Side-chain substitutions in a minibinder against a zinc ribbon domain-containing protein

The target is a zinc ribbon domain-containing protein: MTREEAIKFAEHAVNMTGISEVKEFYRMAAAALTPPTQEQVNKAWRGEWEDMREAYNDVPKRRCSRCKRVFIGPDTPFCEACGAPMTDEAVEMVMEALFESRAD

The starting binder is: MSKRERRRFLRELFRLAERDEEAGERAAREAGLSRDFFKGLLANKKQLREELGLSDDQVIRVLSLPVKPYLEYARRRAARARRRRRRSSQ

The two are predicted to dock like this:
Amino acid sequence: MTREEAIKFAEHAVNMTGISEVKEFYRMAAAALTPPTQEQVNKAWRGEWEDMREAYNDVPKRRCSRCKRVFIGPDTPFCEACGAPMTDEAVEMVMEALFESRAD
Amino acid sequence: MSKRERRRFLRELFRLAERDEEAGERAAREAGLSRDFFKGLLANKKQLREELGLSDDQVIRVLSLPVKPYLEYARRRAARARRRRRRSSQ
Repeated sequence: MTREEAIKFAEHAVNMTGISEVKEFYRMAAAALTPPTQEQVNKAWRGEWEDMREAYNDVPKRRCSRCKRVFIGPDTPFCEACGAPMTDEAVEMVMEALFESRAD
Repeated sequence: MSKRERRRFLRELFRLAERDEEAGERAAREAGLSRDFFKGLLANKKQLREELGLSDDQVIRVLSLPVKPYLEYARRRAARARRRRRRSSQ
């Protein structure tokens, strides 16, 4: 049984019982099997580069919004310290990694 | 370094760190990861599991993304160091 099949089974099972406790169990099971959404990943994991450049020079200097570590150099797609995805493309890579091997 | 190799490295690193965090930190350093990066990986593993409900394998898959450039750099540095030692030992 694939994860997607198990989710559909649990969602169907909610509708096939009149017992409140059994309904809640299958709702909880379906939720636990469901991968996080991009919105949830953005909220829980995504970082933003904060510009820390000094006014008198052009040396790139940036701070990760999540771990507050400061770096010299251009923006990177992931934070060098904590690994948070910092761009839409990086978040897309995270989402792709989360959905790998669903056919297993 | 392939995607499979990076994931295997992280899986082994996390397994070692669970038994002995200092040994995990040392292994990460030998692979070219900074102490702060390693400690961040452990904290992020915990956060991903707690906040997003990810399995251990999903955590490995996600965290292998930011380590790619560091592991590739470390491998090149290690290869240069082995060439220098070989010349010195002759």

All structures and binding outcomes here are computer predictions, not laboratory measurements.

The first candidate changes the binder from K to R at position 3, G to S at 24, N to L at 44 and Y to F at 70. Computed binding goes down sharply. No reliable complex emerges, so the cause is uncertain. In the parent sequence, N44 lies against target W45 and hydrogen-bonds to the backbone of target C82, a bond that a leucine side chain cannot make.

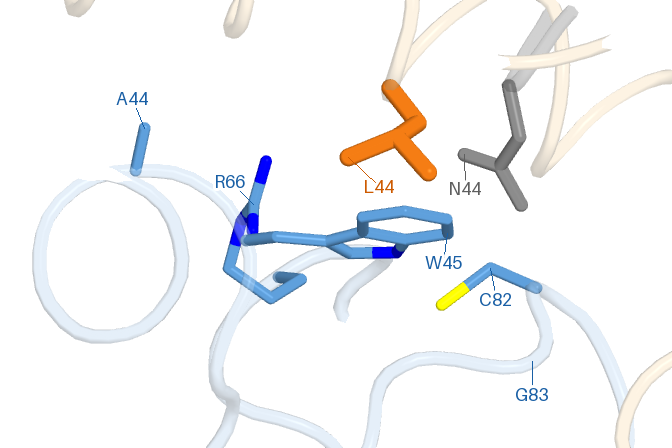
N to L at position 44 near target W45, C82 and G83, with the old side chain gray, the new one orange and target residues blue. In every panel, a dashed line is a polar contact in that particular model; the description keeps to bonds found in a majority of the models.

Again from the starting binder, a candidate combines R to H at position 7 with N to L at 44. Computed binding goes down. H7, in the first helix, loses arginine's salt bridge to target E100. L44, in the third, touches target W45 and G83 but gives up the backbone hydrogen bond. Either loss could matter.

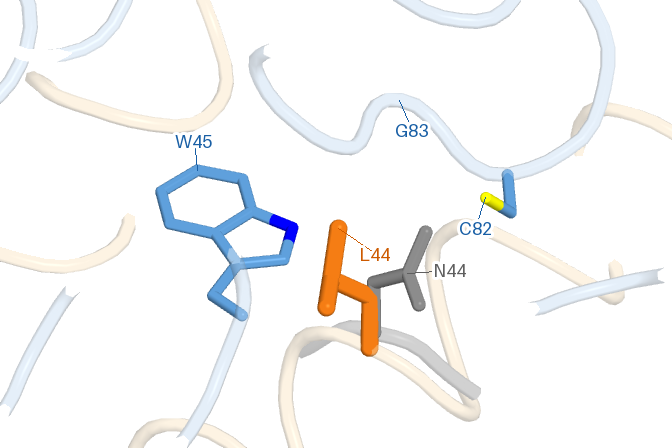
N to L at position 44 beside target W45, C82 and G83.

With L to A at position 54 and Y to H at 70, computed binding holds about level, and the parent sequence stays. The shortened loop residue at 54 leaves target P36 and L98, while H70 keeps its contact with target E80 and adds a hydrogen bond to its backbone. The effects may cancel, or both may be small.

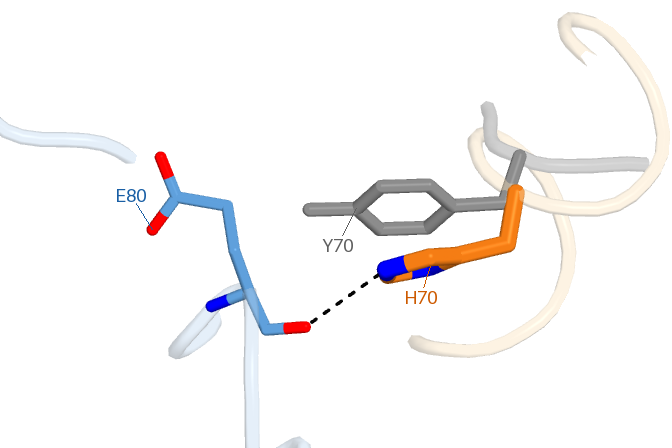
Y to H at position 70 beside target E80.

Substituting L to F at position 52 and P to M at 66 sends computed binding far down. The model cannot place this binder with confidence. In the parent sequence, L52 nestles among target P36, Q40, V41 and A44, and P66 rests on target F78 and G83. Larger side chains might crowd either site.

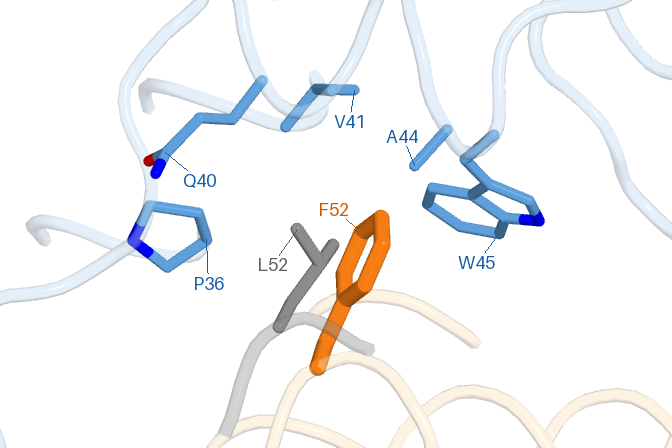
L to F at position 52 among target P36, Q40, V41, A44 and W45.

The next candidate carries R to E at position 7 and L to A at 54. Computed binding goes down steeply, leaving no dependable arrangement to inspect. Since A54 is tolerated alongside H70, suspicion falls on E7, which would replace a salt bridge to target E100 with repulsion between two acids.

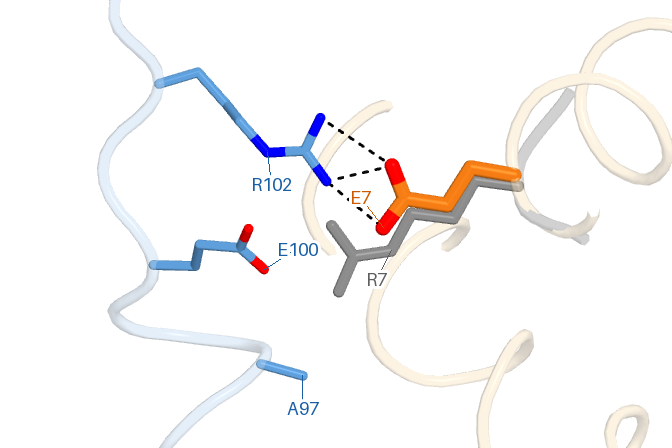
R to E at position 7 near target A97, E100 and R102.

For K to M at position 3 with L to V at 65, computed binding goes down. Uncharged M3 cannot keep the salt bridge to target E100. In the fourth helix, L65 spans target F78, M93 and V94, whereas the shorter valine misses V94 and may cover this hydrophobic patch less well.

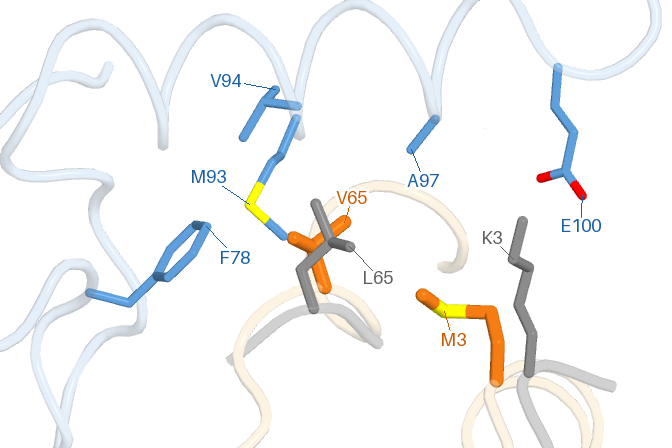
L to V at position 65 and K to M at 3, with target F78, M93, V94, A97 and E100.

Q to E at position 58 comes together with P to N at 69. Computed binding goes up, and this candidate becomes the parent sequence. Residue 58 stays against target L98, while N69 reaches target F78, which proline did not steadily touch. Asparagine also restores a backbone NH within the fourth helix, which may help, though neither substitution is tested alone.

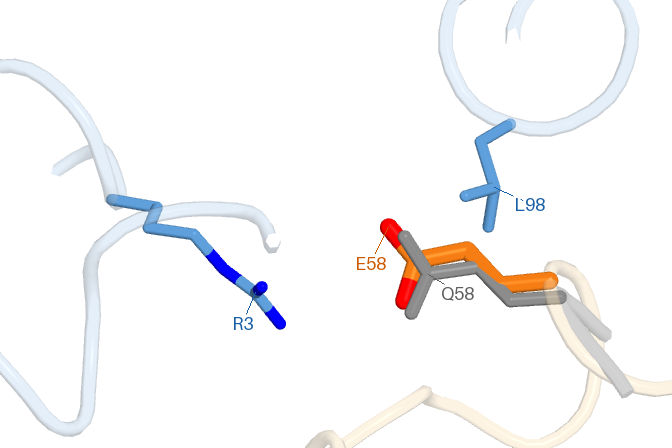
Q to E at position 58 near target R3 and L98.

On this new parent sequence, P to F at position 66 and Y to R at 70 bring computed binding down. F66 spreads along the target loop from E80 to G83 but leaves target F78, and R70 hydrogen-bonds to the backbone of target E80. Meanwhile, binder F37 loses target A81 and binder V62 loses target W45. The added bulk may disturb the wider fit.

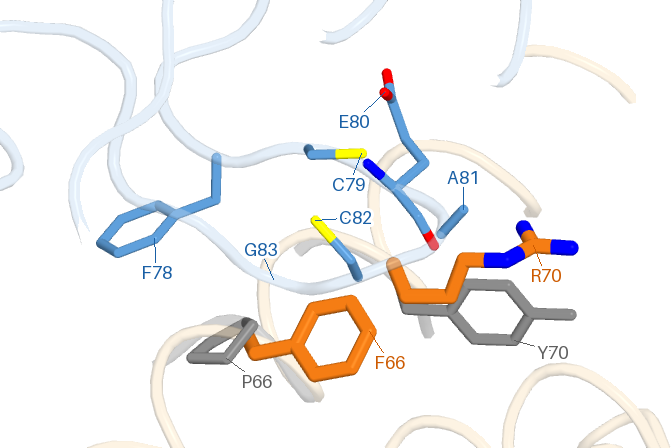
P to F at position 66 and Y to R at 70 along target residues F78 to G83.

Another candidate makes the substitutions D to Q at position 36, L to I at 54, L to W at 63 and P to W at 66. The drop in computed binding is large. Q36 exchanges a salt bridge with target R69 for a hydrogen bond, and I54 keeps leucine's contacts. W63 loses target W45, W66 trades target F78 for W45, and binder N44 and R61 lose hydrogen bonds to the target backbone. The tryptophans are plausibly too large here.

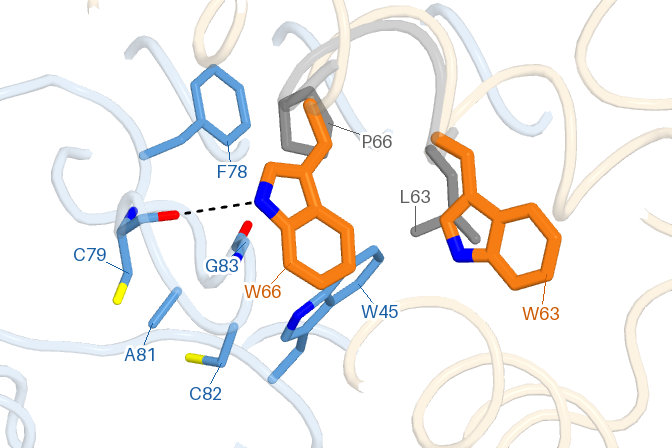
P to W at position 66 and L to W at 63 near target W45, F78 and G83.

When L to W at position 54 accompanies L to R at 65, computed binding goes down a long way. W54 extends to target V41, which binder L52 no longer touches. R65 keeps target F78 and M93 but loses V94, and it brings a charge to a nonpolar surface, which is probably costly.

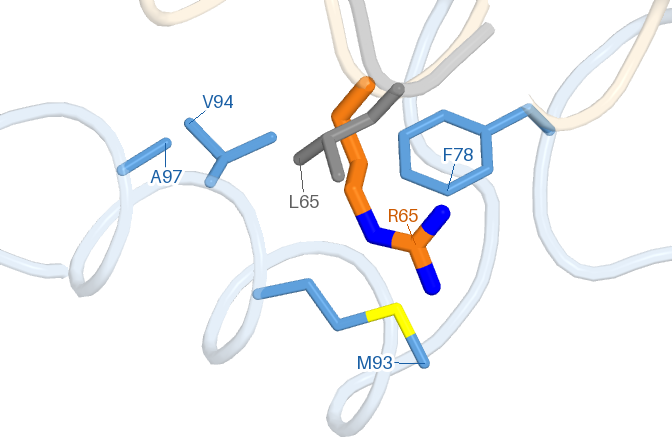
L to R at position 65 against target F78, M93, V94 and A97.

Q to L at position 47 and Y to V at 73 take computed binding up, and both pass into the parent sequence. L47 gives up hydrogen bonds to target R66 and the backbone of target A44 to lie against target W45. V73 settles on target E80, which tyrosine only grazed. Covering the tryptophan ring with a nonpolar side chain is a likely, though unproven, source of the gain.

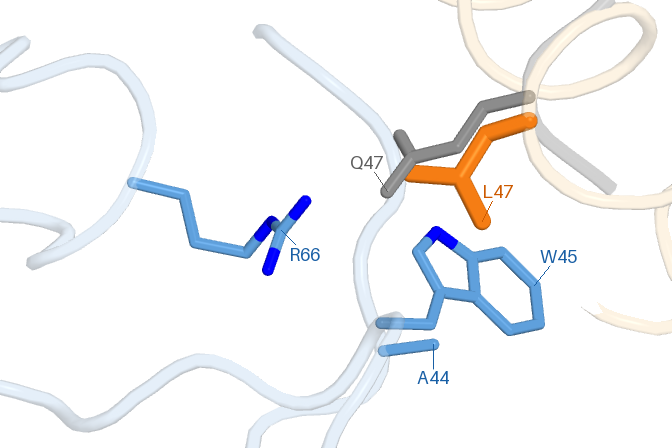
Q to L at position 47 beside target A44, W45 and R66.

After R to H at position 7 and F to M at 37, computed binding is essentially unchanged, and neither is kept. H7 again loses target E100. M37 stays on target E80, and its backbone hydrogen-bonds to that of target A81. The salt bridge thus seems dispensable or replaceable, which hints that L44 was the costlier partner of H7 earlier.

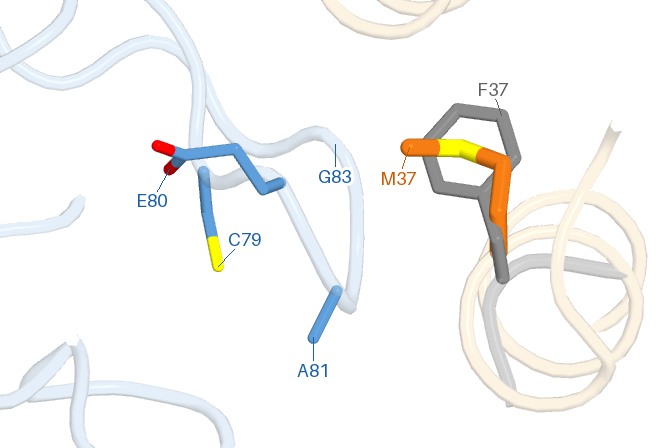
F to M at position 37 near target C79, E80, A81 and G83.

A further candidate has D to E at position 36, G to A at 40, L to A at 54 and E to Q at 58. Computed binding goes up, making this the parent sequence. A40 rests its methyl group on target C82, which glycine only brushed. Q58 swaps a salt bridge with target R3 for a hydrogen bond to the backbone of target L98, and binder D57 pairs with target R102. These gains apparently outweigh the lost salt bridges from binder position 36 to target R69 and binder K3 to target E100, as well as the reduced contact at 54.

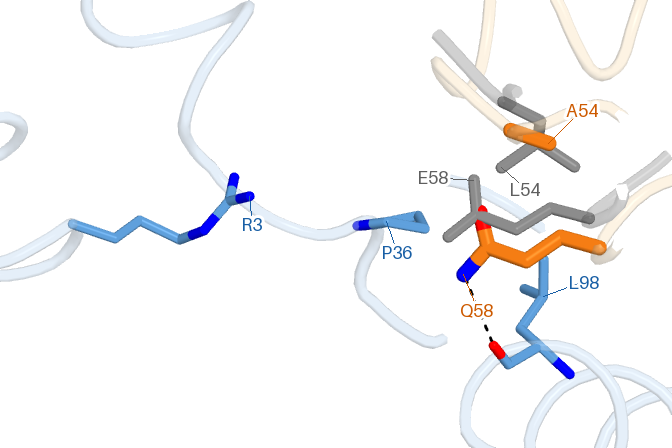
E to Q at position 58 and L to A at 54 near target R3, P36 and L98.

Computed binding for L to E at position 52 with V to A at 73 goes down. Of leucine's partners on the target, P36, Q40, V41 and A44, glutamate retains only P36, suggesting that a charge suits this largely nonpolar site poorly. A73 still touches target E80, but binder D57 and R77 lose their salt bridges to target R102 and E80.

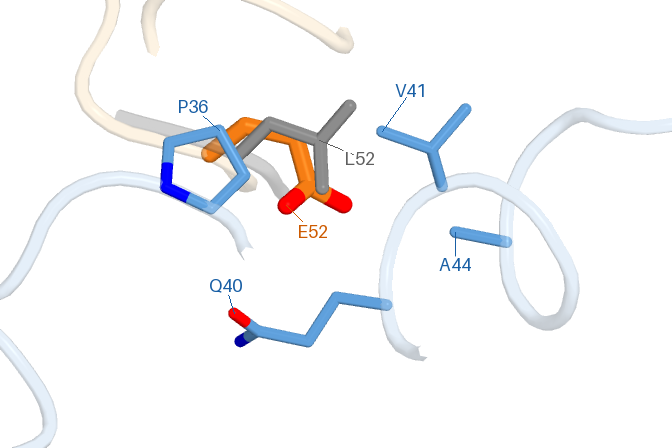
L to E at position 52 among target P36, Q40, V41 and A44.

Pairing D to S at position 57 with V to A at 73 leaves computed binding about where it was, so the parent sequence stands. S57 gives up target R102, A73 only skims target E80, and binder R77 loses both its salt bridge to E80 and its unfavorable closeness to target R62. Tolerance of these changes points to E52 as the previous candidate's main liability.

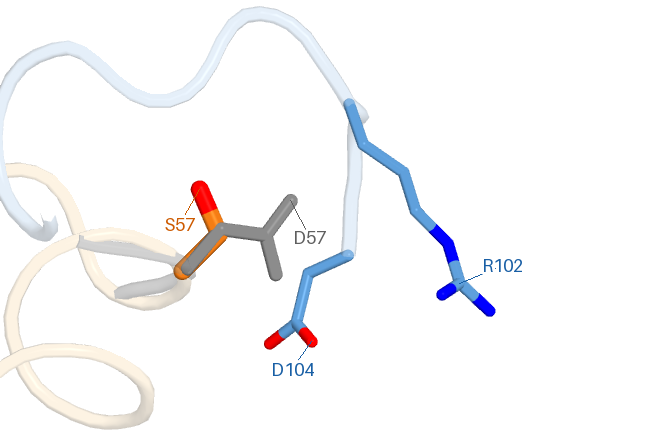
D to S at position 57 near target R102 and D104.

With R to I at position 7, L to I at 48, D to N at 57 and L to I at 65, computed binding goes down markedly. I7 and N57 forfeit salt bridges to target E100 and R102, while I48 stays on target W45. I65, like valine and arginine before it, misses target V94. Leucine's shape may matter there, though the accompanying substitutions prevent a firm verdict.

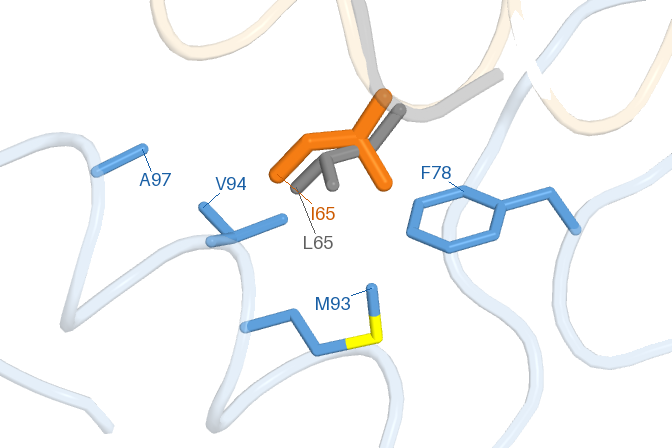
L to I at position 65 against target F78, M93, V94 and A97.

The best design is the candidate that introduced A40, with computed binding far above that of the starting binder and a confidently modelled interface. It carries E36, A40, L47, A54, N69 and V73, with position 58 back to glutamine: MSKRERRRFLRELFRLAERDEEAGERAAREAGLSREFFKALLANKKLLREELGASDDQVIRVLSLPVKNYLEVARRRAARARRRRRRSSQ

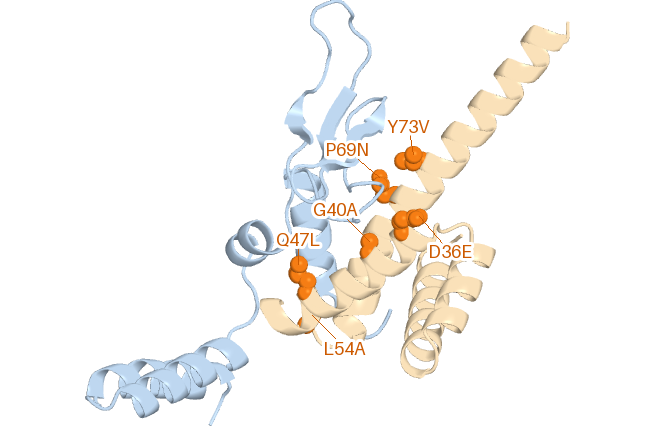
The final complex, with the target pale blue, the binder pale orange and side chains that differ from the start as orange spheres.

The predictions favor a binder whose third and fourth helices present medium-sized nonpolar side chains. Binder L47, L48, V62 and L63 surround target W45, L52 fits beside target P36 and V41, and L65 spans target F78, M93 and V94. Compact residues, A40 and P66, suit the target loop around C82 and G83. Polar binder side chains serve where they meet the target backbone: N44 at C82, Q58 and R61 at L98, and N69 at F78. Positions 54 and 73 accept alanine, and individual salt bridges seem negotiable. Although every substitution was tested in company, the predictions argue against an acid at 7 facing target E100, charges at 52 or 65, beta-branched residues at 65, leucine at 44, and bulky replacements at 52, 54, 63 or 66.